Reading side-chain substitutions in a nanobody against AhpD

The surface this nanobody covers on alkyl hydroperoxide reductase AhpD from Desulfovibrionales is mostly helical, with a mix of polar, charged and hydrophobic side chains. All structures and binding effects described here are computed, not measured.

Target sequence: MEPAEKATELFRQMNKNRRDVFKAYQSFTSSIKKGSSIEDKYQSLILIACSILSQCDMCISLHVQNAATHGATKDEIIDAGLLAVAMGGSPRMMYMRHIYEEVDKLFD

Starting nanobody (VHH, 116 residues): QLQLVESGGGLVQAGGSLRLSCTASGSVADSGWFRQGPGKEREFVAYINDDGSDLYYADSVKGRFTISRDNAKNTLYLQMNSLKSEDTAVYYCAARRGYGYGALVWGKGTRVTVSS

Predicted starting complex, target first:
């Protein structure tokens, strides 16, 4: 199962059996995004870097897809990940594989 | 399982107009259009959020294309005006499920050919 599909299944489960918690989380993240002075494209690129540093393959896949839907180019997405590698070193560099896999699906 | 079906593609002369539709089998949230021209990588065209309050366009289509949605019909639209030969592509819609999280779902695409 692809990482983004794993995340989708997790969200479906949480929405069913812990709906109030899941809706509170969605409301929290929505409030951060709606009031932001950073445009959605750049928010998505920043979150790619955060996901690489957090070593979260599901997060990486979702934020790469979000960046693409807000007009980020393939090169911008790759470079956002590389900034995280500059901070986090080789263990984070390994997670760049997830960026390349998503980019190939989105821009192939 | 959410499914997306594009329609409205066809052959059109340069300077002409087409309206693409994307009908979803259920409620959708953040949505958009992508296109893939002959021998090119797929590229972003337009984005619309769940209630239509936030829109974004690729520079190459600004002022000529308009994205919109009818949530009662679970349908997305792309109005394409002042078409150029460079707009020739297969157009794909993409959307998230109605709760706004998770993986993008893609349609199969609809072909647009702009002749001079």
């Amino acid at each position: 199962m692809e990482p983004a599909e794993k995340a989708t299944e997790l969200f479906r489960q949480m929405n069913k059996n812990r709906r109030d918690v899941f809706k509170a989380y969605q409301s929290f993240t929505s409030s951060i995004k709606k009031g932001s002075s950073i445009e959605d494209k750049y928010q998505s690129l920043i979150l790619i870097a955060c996901s690489i540093l957090s070593q979260c393959d599901m997060c990486i896949s979702l934020h790469v897809q979000n960046a693409a839907t807000h007009g980020a180019t393939k090169d911008e997405i790759i470079d956002a990940g590389l900034l995280a590698v500059a901070m986090g070193g080789s263990p984070r560099m390994m997670y760049m594989r997830h960026i390349y896999e998503e980019v190939d699906k989105l821009f192939d | 399982q959410l499914q997306l079906v594009e329609s409205g593609g066809g052959l059109v002369q340069a300077g002409g107009s087409l309206r693409l539709s994307c009908t979803a089998s259920g409620s959708v949230a953040d949505s958009g259009w992508f296109r893939q021209g002959p021998g090119k990588e797929r590229e972003f065209v337009a984005y619309i959020n769940d209630d239509g309050s936030d829109l974004y366009y690729a520079d190459s289509v600004k002022g000529r294309f308009t994205i919109s949605r009818d949530n009662a019909k679970n349908t997305l639209y792309l109005q394409m005006n002042s078409l150029k030969s460079e707009d020739t592509a297969v157009y794909y819609c993409a959307a998230r499920r109605g709760y706004g999280y998770g993986a993008l779902v893609w349609g199969k695409g609809t072909r647009v050919t702009v002749s001079s």

Numbering runs sequentially along each chain, without an antibody scheme. Each candidate is made from the best design so far, the baseline, and compared with it. Substitutions are always in the binder.

Candidate 1 is Tyr101→Ser/Ala103→Thr. Tyr101 lies against target Phe11, Tyr25 and Gln26 and hydrogen-bonds to Thr29, while Ala103 rests on target Ala4 and makes a backbone hydrogen bond to Thr8. Here's what the pair does: it lowers predicted affinity. The variant cannot be placed reliably on the target, so there are no contacts to explain the drop.

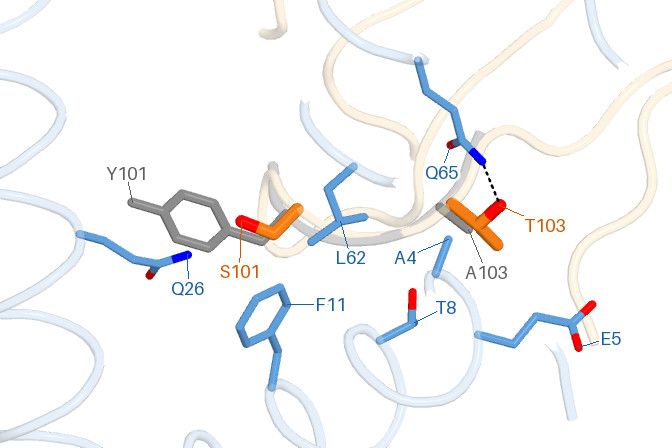
Ala103→Thr and Tyr101→Ser near target Ala4, Thr8 and Phe11, with old side chains gray, new ones orange and target residues blue. Throughout, dashed lines are the polar contacts of just the one model drawn; the text goes by what most predictions agree on, which may be fewer bonds.

Candidate 2 is Tyr47→Gln/Tyr101→Thr. Tyr47 covers target Thr69 and His70, hydrogen-bonding to the latter, and Tyr101 sits as before. Predicted affinity holds roughly steady, and the baseline stays. Gln47 hydrogen-bonds to target Thr69, Thr101 only grazes the target, and binder Arg96 gains a bond to target Gln65. The new polar contacts may offset the lost aromatic packing.

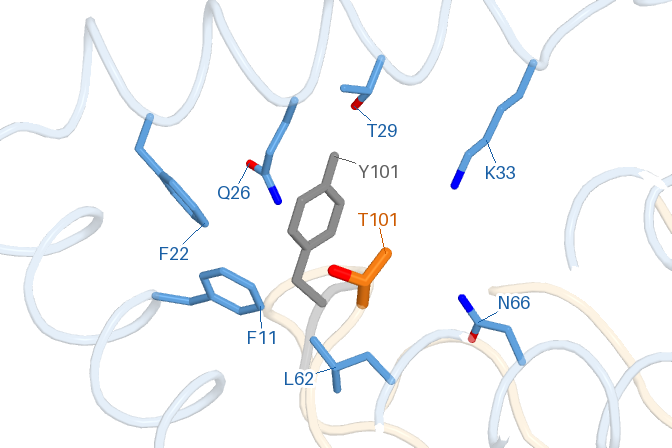
Tyr101→Thr near target Phe11, Gln26, Thr29 and Leu62.

Candidate 3 is Tyr47→Phe/Gly100→Tyr. Tyr47 has its hydrogen bond to target His70, while Gly100 makes no lasting contact. The computed verdict is an improved binder, which becomes the baseline. Phe47 keeps the packing, and Tyr100 settles against target Phe11, Arg12, Asn15 and Phe22, although binder Tyr101 loses its bond to target Thr29. Covering that partly aromatic patch plausibly helps, but neither substitution is tested alone.

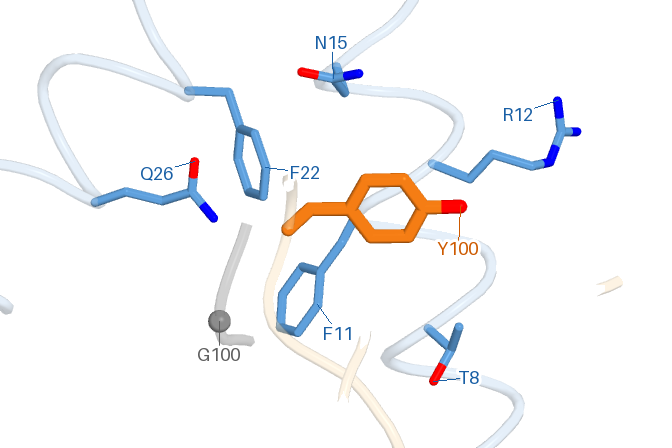
Gly100→Tyr near target Phe11, Arg12, Asn15 and Phe22, with the old binder overlaid on the new pose.

Candidate 4 is Phe47→Gln/Leu104→Gln. Phe47 covers target Thr69 and His70, and Leu104 lies against target Gln65 and Thr69, with a backbone hydrogen bond to Gln65. This form is predicted to perform far worse than the baseline. No dependable pose emerges. Since Gln47 is tolerated in candidate 2, suspicion falls on losing the leucine, or on making both partners of target Thr69 polar at once.

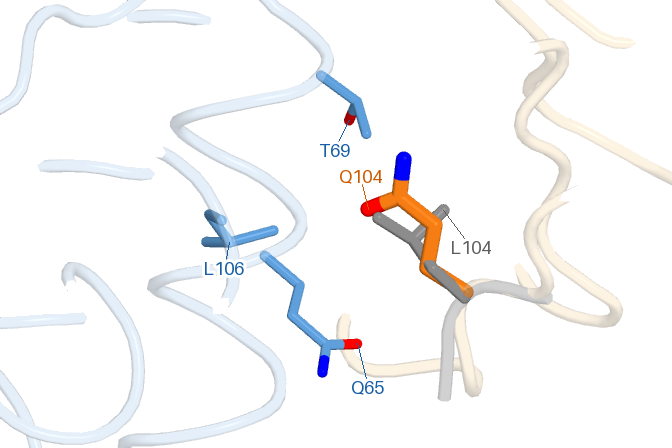
Leu104→Gln near target Gln65, Thr69 and Leu106, with the variant overlaid on the earlier design's pose.

Candidate 5 is Arg96→Lys/Tyr101→Gly. In this baseline both residues hydrogen-bond to target Asn66, and Arg96 also reaches the backbone of target Leu62. With the pair applied, binding is expected to go up, and both substitutions carry forward. Lys96 keeps the Asn66 bond, while Gly101 hardly meets the target. Binder Arg42 gains a hydrogen bond to the target Leu106 backbone, binder Tyr56 gains one to target Asp40, and Tyr100 extends onto target Thr8. A small, flexible residue at 101 may let the binder seat better.

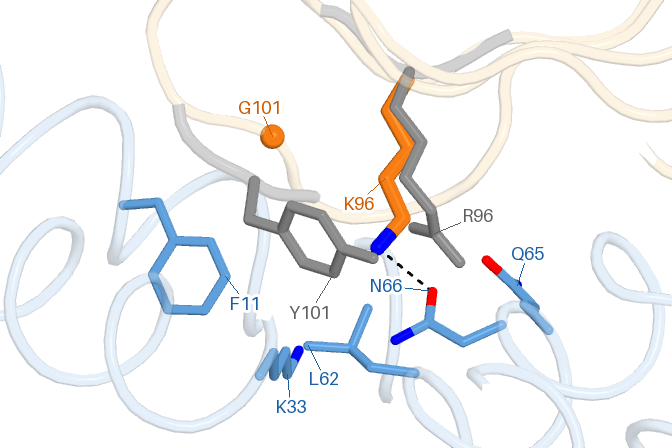
Tyr101→Gly and Arg96→Lys near target Phe11, Leu62 and Asn66.

Candidate 6 is Asp30→Leu/Asp54→Ala. Asp30 brushes target His70, and Asp54 sits near the like charge of target Asp40. This variant is modelled as a much weaker binder. Neither new side chain makes much contact. Binder Tyr99 moves onto target Lys33 and Asn66, while Tyr100 leaves target Thr8, Arg12 and Asn15 for Thr29. That loop shift seems to outweigh any relief of charge repulsion.

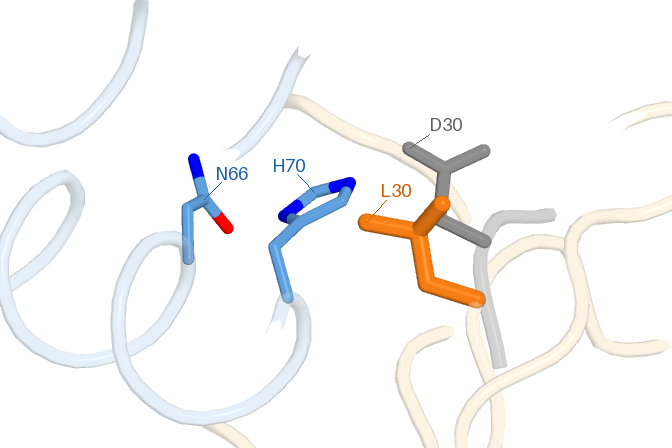
Asp30→Leu beside target Asn66 and His70.

Candidate 7 is Lys96→Thr/Tyr100→Glu. Lys96 hydrogen-bonds to target Asn66, and Tyr100 covers the target's Phe11/Phe22 patch. The effect on this binder is a sharp drop in predicted affinity. Glu100 forms a salt bridge with target Arg12 but abandons the rest of the patch, Thr96 finds no stable partner, and binder Arg42 loses its bond to target Leu106. One charge pair apparently cannot repay those losses.

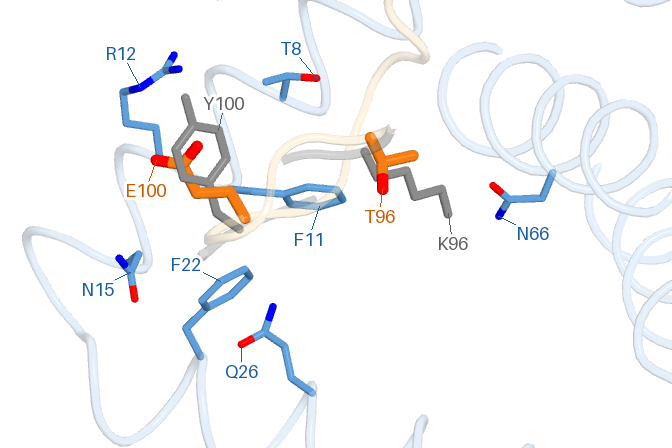
Tyr100→Glu and Lys96→Thr near target Phe11, Arg12, Phe22 and Asn66.

Candidate 8 is Asp30→Ser/Tyr99→Phe. Both old contacts are light, Asp30 with target His70 and Tyr99 with target Asn15 and Gln26. For this variant, computed affinity declines steeply. Ser30 remains marginal, Phe99 lands on target Leu62 and His63, and Tyr100 picks up target Tyr25, Gln26 and Thr29. Binder Phe34 and Phe44 both lose target Thr69, suggesting that residues with little contact can still influence the whole pose.

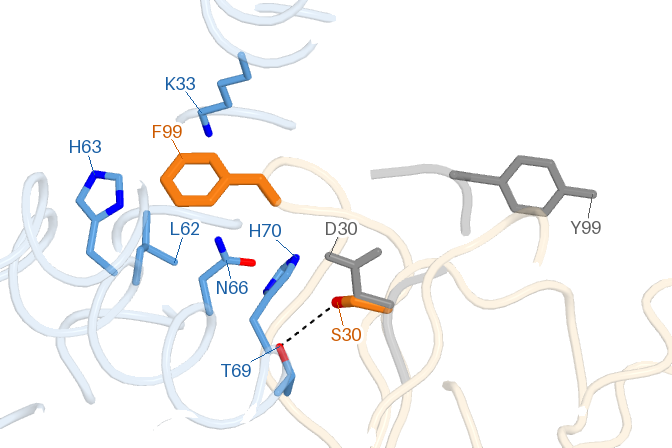
Tyr99→Phe and Asp30→Ser near target Leu62, His63 and His70, with the old binder overlaid on the new pose.

Candidate 9 is Tyr99→Trp/Tyr100→His. Tyr99 skims target Asn15 and Gln26, next to Tyr100 on the Phe11/Phe22 patch. The predicted verdict is a severely impaired binder. Both new rings make only glancing contact, and a new salt bridge from binder Asp30 to target Lys33 does not rescue the design. Uncovering the patch is the likely cost.

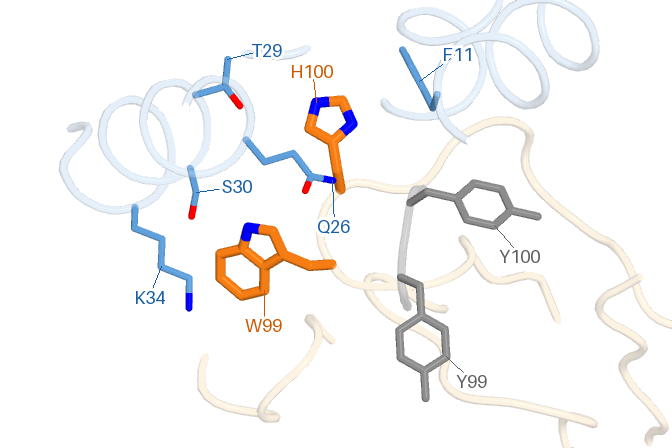
Tyr100→His and Tyr99→Trp near target Phe11, Gln26 and Lys34, with the old binder overlaid on the new pose.

Candidate 10 is Tyr99→Asp/Tyr100→Val, replacing the same loosely held Tyr99 and well-packed Tyr100. This form is predicted to outperform the baseline and takes its place. Val100 still covers target Phe11, Arg12, Asn15 and Phe22, and Asp99 makes a backbone hydrogen bond to target Lys23. A compact hydrophobic residue appears sufficient for the patch, and an acid probably suits its basic surroundings. Binder Arg97, however, now lies near the like charge of target Arg12.

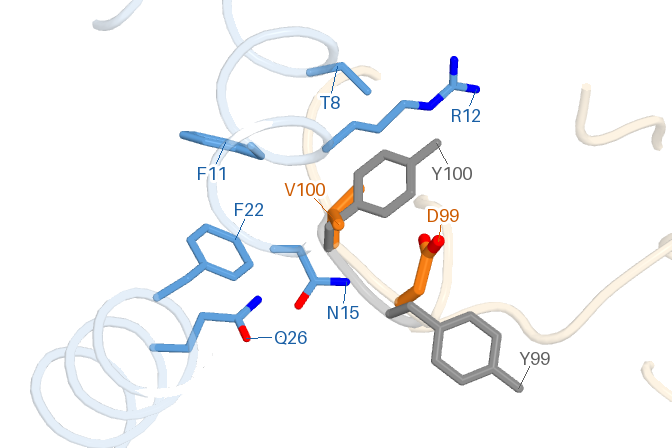
Tyr100→Val and Tyr99→Asp near target Phe11, Arg12, Asn15 and Phe22.

Candidate 11 is Phe47→His/Arg97→Tyr. Phe47 rests on target Thr69 and His70, and Arg97 faces target Arg12. With these substitutions, predicted binding stays about flat, so the baseline stands. His47 hydrogen-bonds to target His70 and the Thr69 backbone, while Tyr97 lies against target Thr8 and Arg12, bonding to the latter. The new bonds may only repay the cost of taking polar groups out of water.

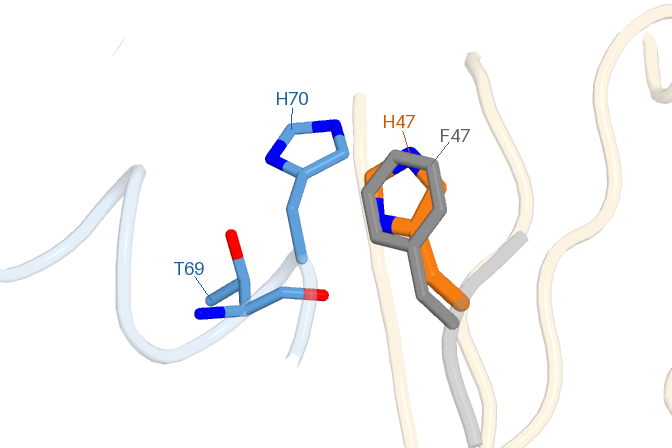
Phe47→His beside target Thr69 and His70.

Candidate 12 is Tyr56→Leu/Arg97→Glu. Tyr56 leans on target Asp40 and His70, and Arg97 still faces target Arg12. The variant is computed to be a stronger binder and becomes the baseline. Leu56 keeps the His70 contact, Glu97 forms a salt bridge with Arg12, and binder Asp99 adds a backbone hydrogen bond to target Gln26. Turning repulsion into attraction is a plausible explanation, though the leucine may contribute.

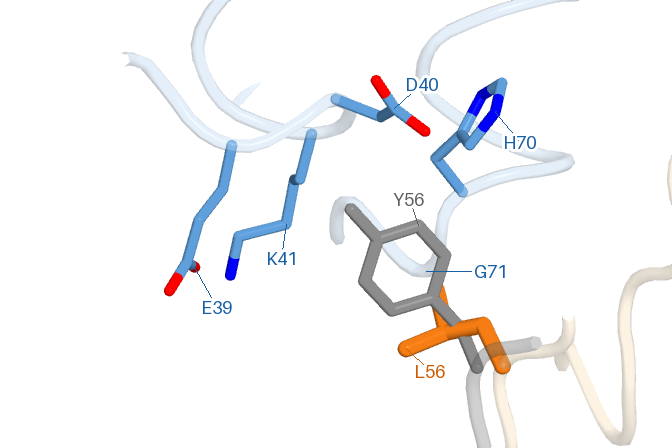
Tyr56→Leu near target Asp40, His70 and Gly71.

Candidate 13 is Asp54→Asn/Glu97→Ser. Asp54 is close to target Asp40, and Glu97 pairs with target Arg12. Together they leave predicted affinity about unchanged, and neither is kept. Asn54 hydrogen-bonds to Asp40, but Ser97 has no lasting contact, and the bonds from binder Gln36 to target Asp108 and from Asp99 to target Gln26 disappear. A gain at one site may cancel a loss at the other.

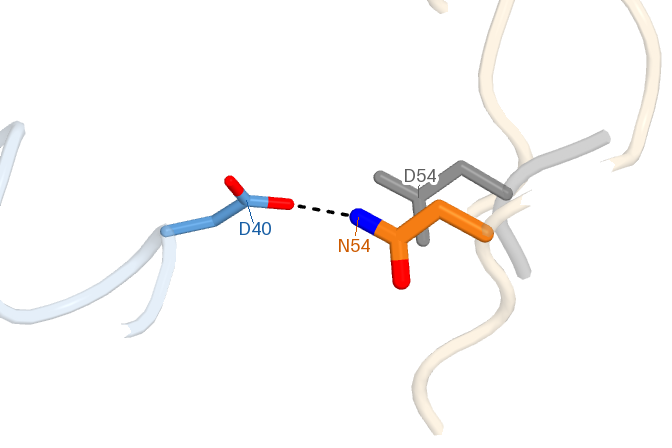
Asp54→Asn beside target Asp40.

Candidate 14 is Tyr56's replacement shortened along with position 100: Leu56→Val/Val100→Ala. Leu56 contacts target His70, and Val100 covers the Phe11/Phe22 patch. For this variant, modelled affinity declines. Val56 scarcely reaches His70, and Ala100 keeps target Phe11 and Arg12 but loses Asn15 and Phe22. Both side chains look too short for their sites.

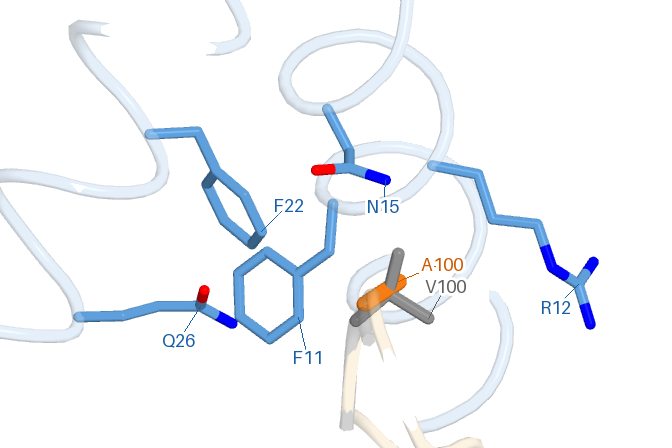
Val100→Ala near target Phe11, Arg12, Asn15 and Phe22.

Candidate 15 is Phe47→Thr/Val100→Tyr. Phe47 spans target Thr69 and His70, with Val100 on its usual patch. The computed verdict is a greatly impaired binder. Tyr100 covers the patch and adds hydrogen bonds to target Arg12 and Gln26. Thr47 bonds to the Thr69 backbone but loses His70, and binder Arg42 releases the backbone of target Lys105 and Leu106. Since earlier baselines carry Tyr100, losing the ring at 47 may be the larger problem.

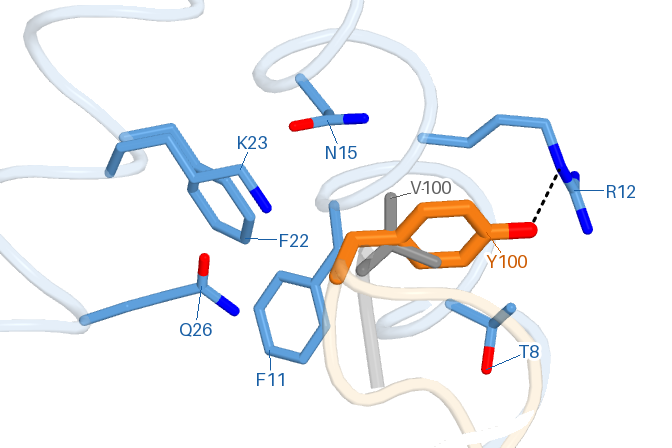
Val100→Tyr near target Phe11, Arg12, Phe22 and Gln26.

Candidate 16 is Val100→Tyr/Gly101→Ser. Val100 occupies the same patch, and Gly101 just grazes target Thr8. This form is predicted to perform worse than the baseline. Tyr100 gains target Thr8 and a hydrogen bond to Arg12 but loses Asn15, while Ser101 only brushes target Phe11. The contacts don't clearly explain the result, though this version of the loop may prefer valine or need glycine's flexibility.

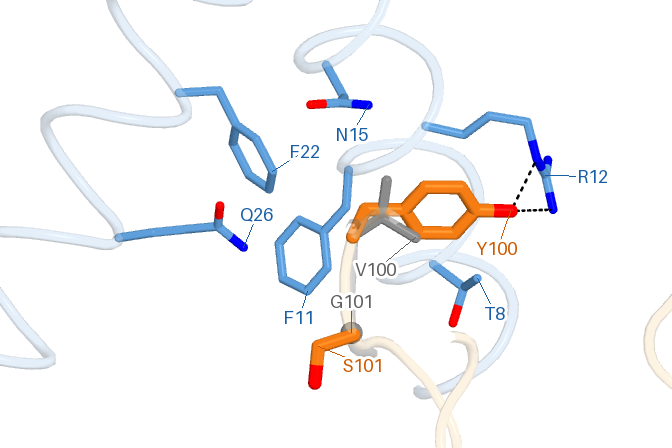
Val100→Tyr and Gly101→Ser near target Thr8, Phe11, Arg12 and Phe22.

Candidate 17 is Phe47→Tyr/Gly102→Ala. Phe47 sits on target Thr69 and His70, and Gly102 skims target Thr8, Phe11, Leu62 and Gln65. With both applied, binding is expected to go down. Tyr47 hydrogen-bonds to His70 and Ala102 presses against Thr8, Phe11 and Leu62, yet binder Asp99 loses its backbone bond to target Lys23. The added methyl group may nudge the loop out of position.

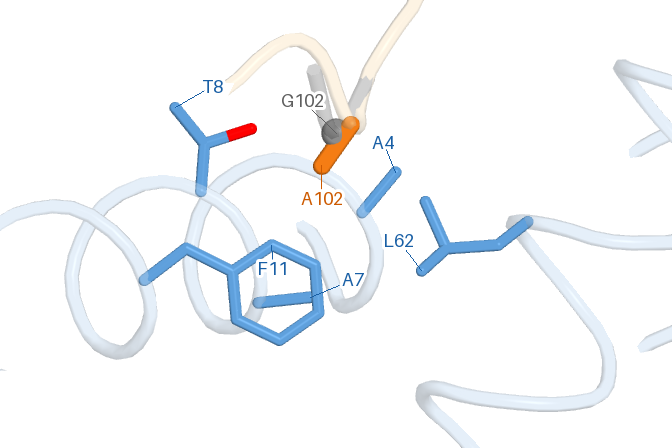
Gly102→Ala near target Thr8, Phe11 and Leu62.

Candidate 18 is Phe47→Arg/Gly102→Gln, starting from those same contacts. This variant is predicted to be a weaker binder. Arg47 hydrogen-bonds to target His70 but leaves Thr69, and Gln102 lies on target Phe11 and Leu62 with a backbone bond to Thr8. Binder Asp99 loses its backbone bonds to target Lys23 and Gln26, and binder Arg42 its bond to target Lys105. Again, bulk at 102 may disturb neighbouring contacts.

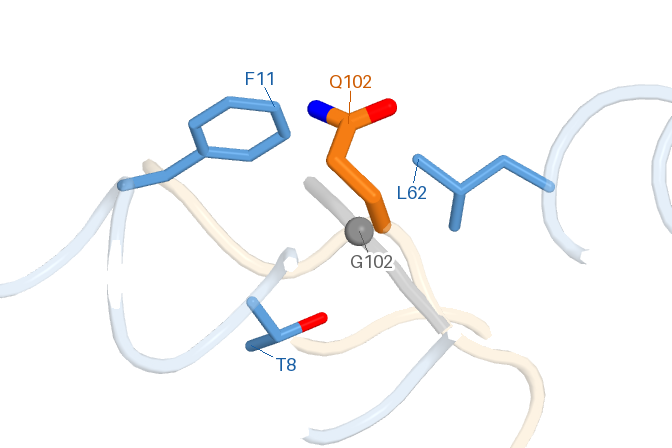
Gly102→Gln near target Thr8, Phe11 and Leu62.

Candidate 19 is Lys96→Tyr/Ala103→Ile. Lys96 hydrogen-bonds to target Asn66, and Ala103 contacts target Ala4 and Thr8. The pair lowers predicted affinity. Tyr96 reaches target Thr69 and the Asn66 backbone, and Ile103 spreads over target Ala4, Glu5 and Thr8, but binder Arg42 loses its bonds to target Lys105 and Leu106. The larger residues may gain local contact at the expense of the overall fit.

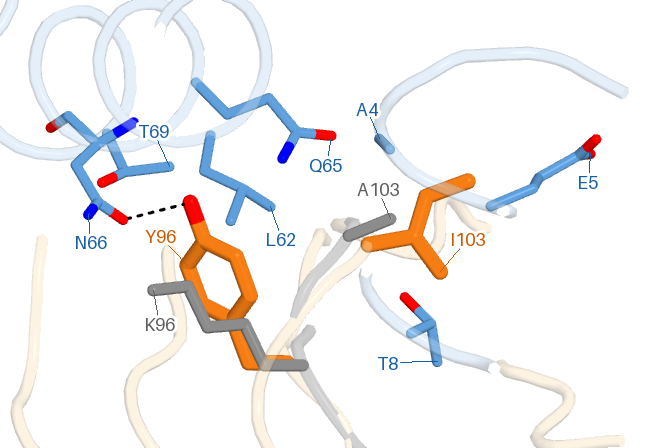
Ala103→Ile and Lys96→Tyr near target Ala4, Thr8, Asn66 and Thr69.

The best design overall is candidate 12, predicted to bind far better than the start, with a confidently modelled interface. Relative to the start, it carries Tyr47→Phe/Tyr56→Leu/Arg96→Lys/Arg97→Glu/Tyr99→Asp/Gly100→Val/Tyr101→Gly.

Final sequence: QLQLVESGGGLVQAGGSLRLSCTASGSVADSGWFRQGPGKEREFVAFINDDGSDLLYADSVKGRFTISRDNAKNTLYLQMNSLKSEDTAVYYCAAKEGDVGGALVWGKGTRVTVSS

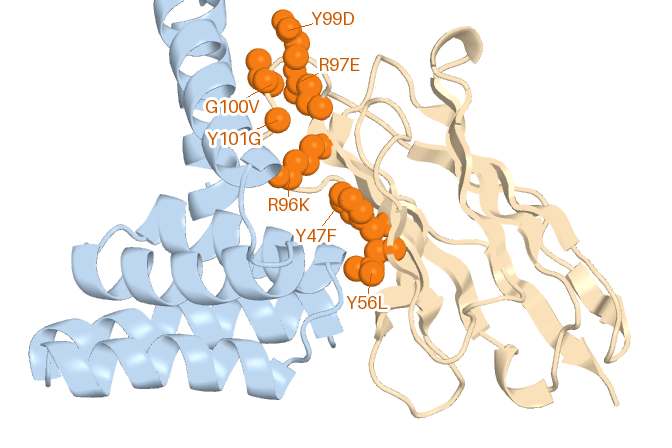
The whole final complex, with the target pale blue, the binder pale orange and side chains that differ from the start as orange spheres.

So what does this target want? Because the substitutions come in pairs, single-position preferences remain inferences. The predictions favor hydrophobic cover of the target's Phe11/Phe22 patch from binder position 100, with valine in the best loop. They favor acids beside it: in the final model, Glu97 pairs with target Arg12 and Asp99 with target Arg19 and Lys23. They also favor small residues at 101 to 103, and a hydrogen-bond donor such as Lys96 for target Asn66.

Around target Thr69 and His70, the predictions favor a ring at binder position 47 and leucines at 56 and 104, supported by binder Phe34 and Phe44. Binder Glu41 pairs with target Lys74, and binder Arg42 holds the target backbone from Lys105 to Phe107, a grip that loosens in several lower-ranked candidates. The predictions argue against uncovering the Phe11/Phe22 patch, adding bulk at 102 or 103, or making 47 and 104 polar together. They also suggest caution with binder Asp30: it hardly contacts the target, yet both candidates that replace it rank far lower.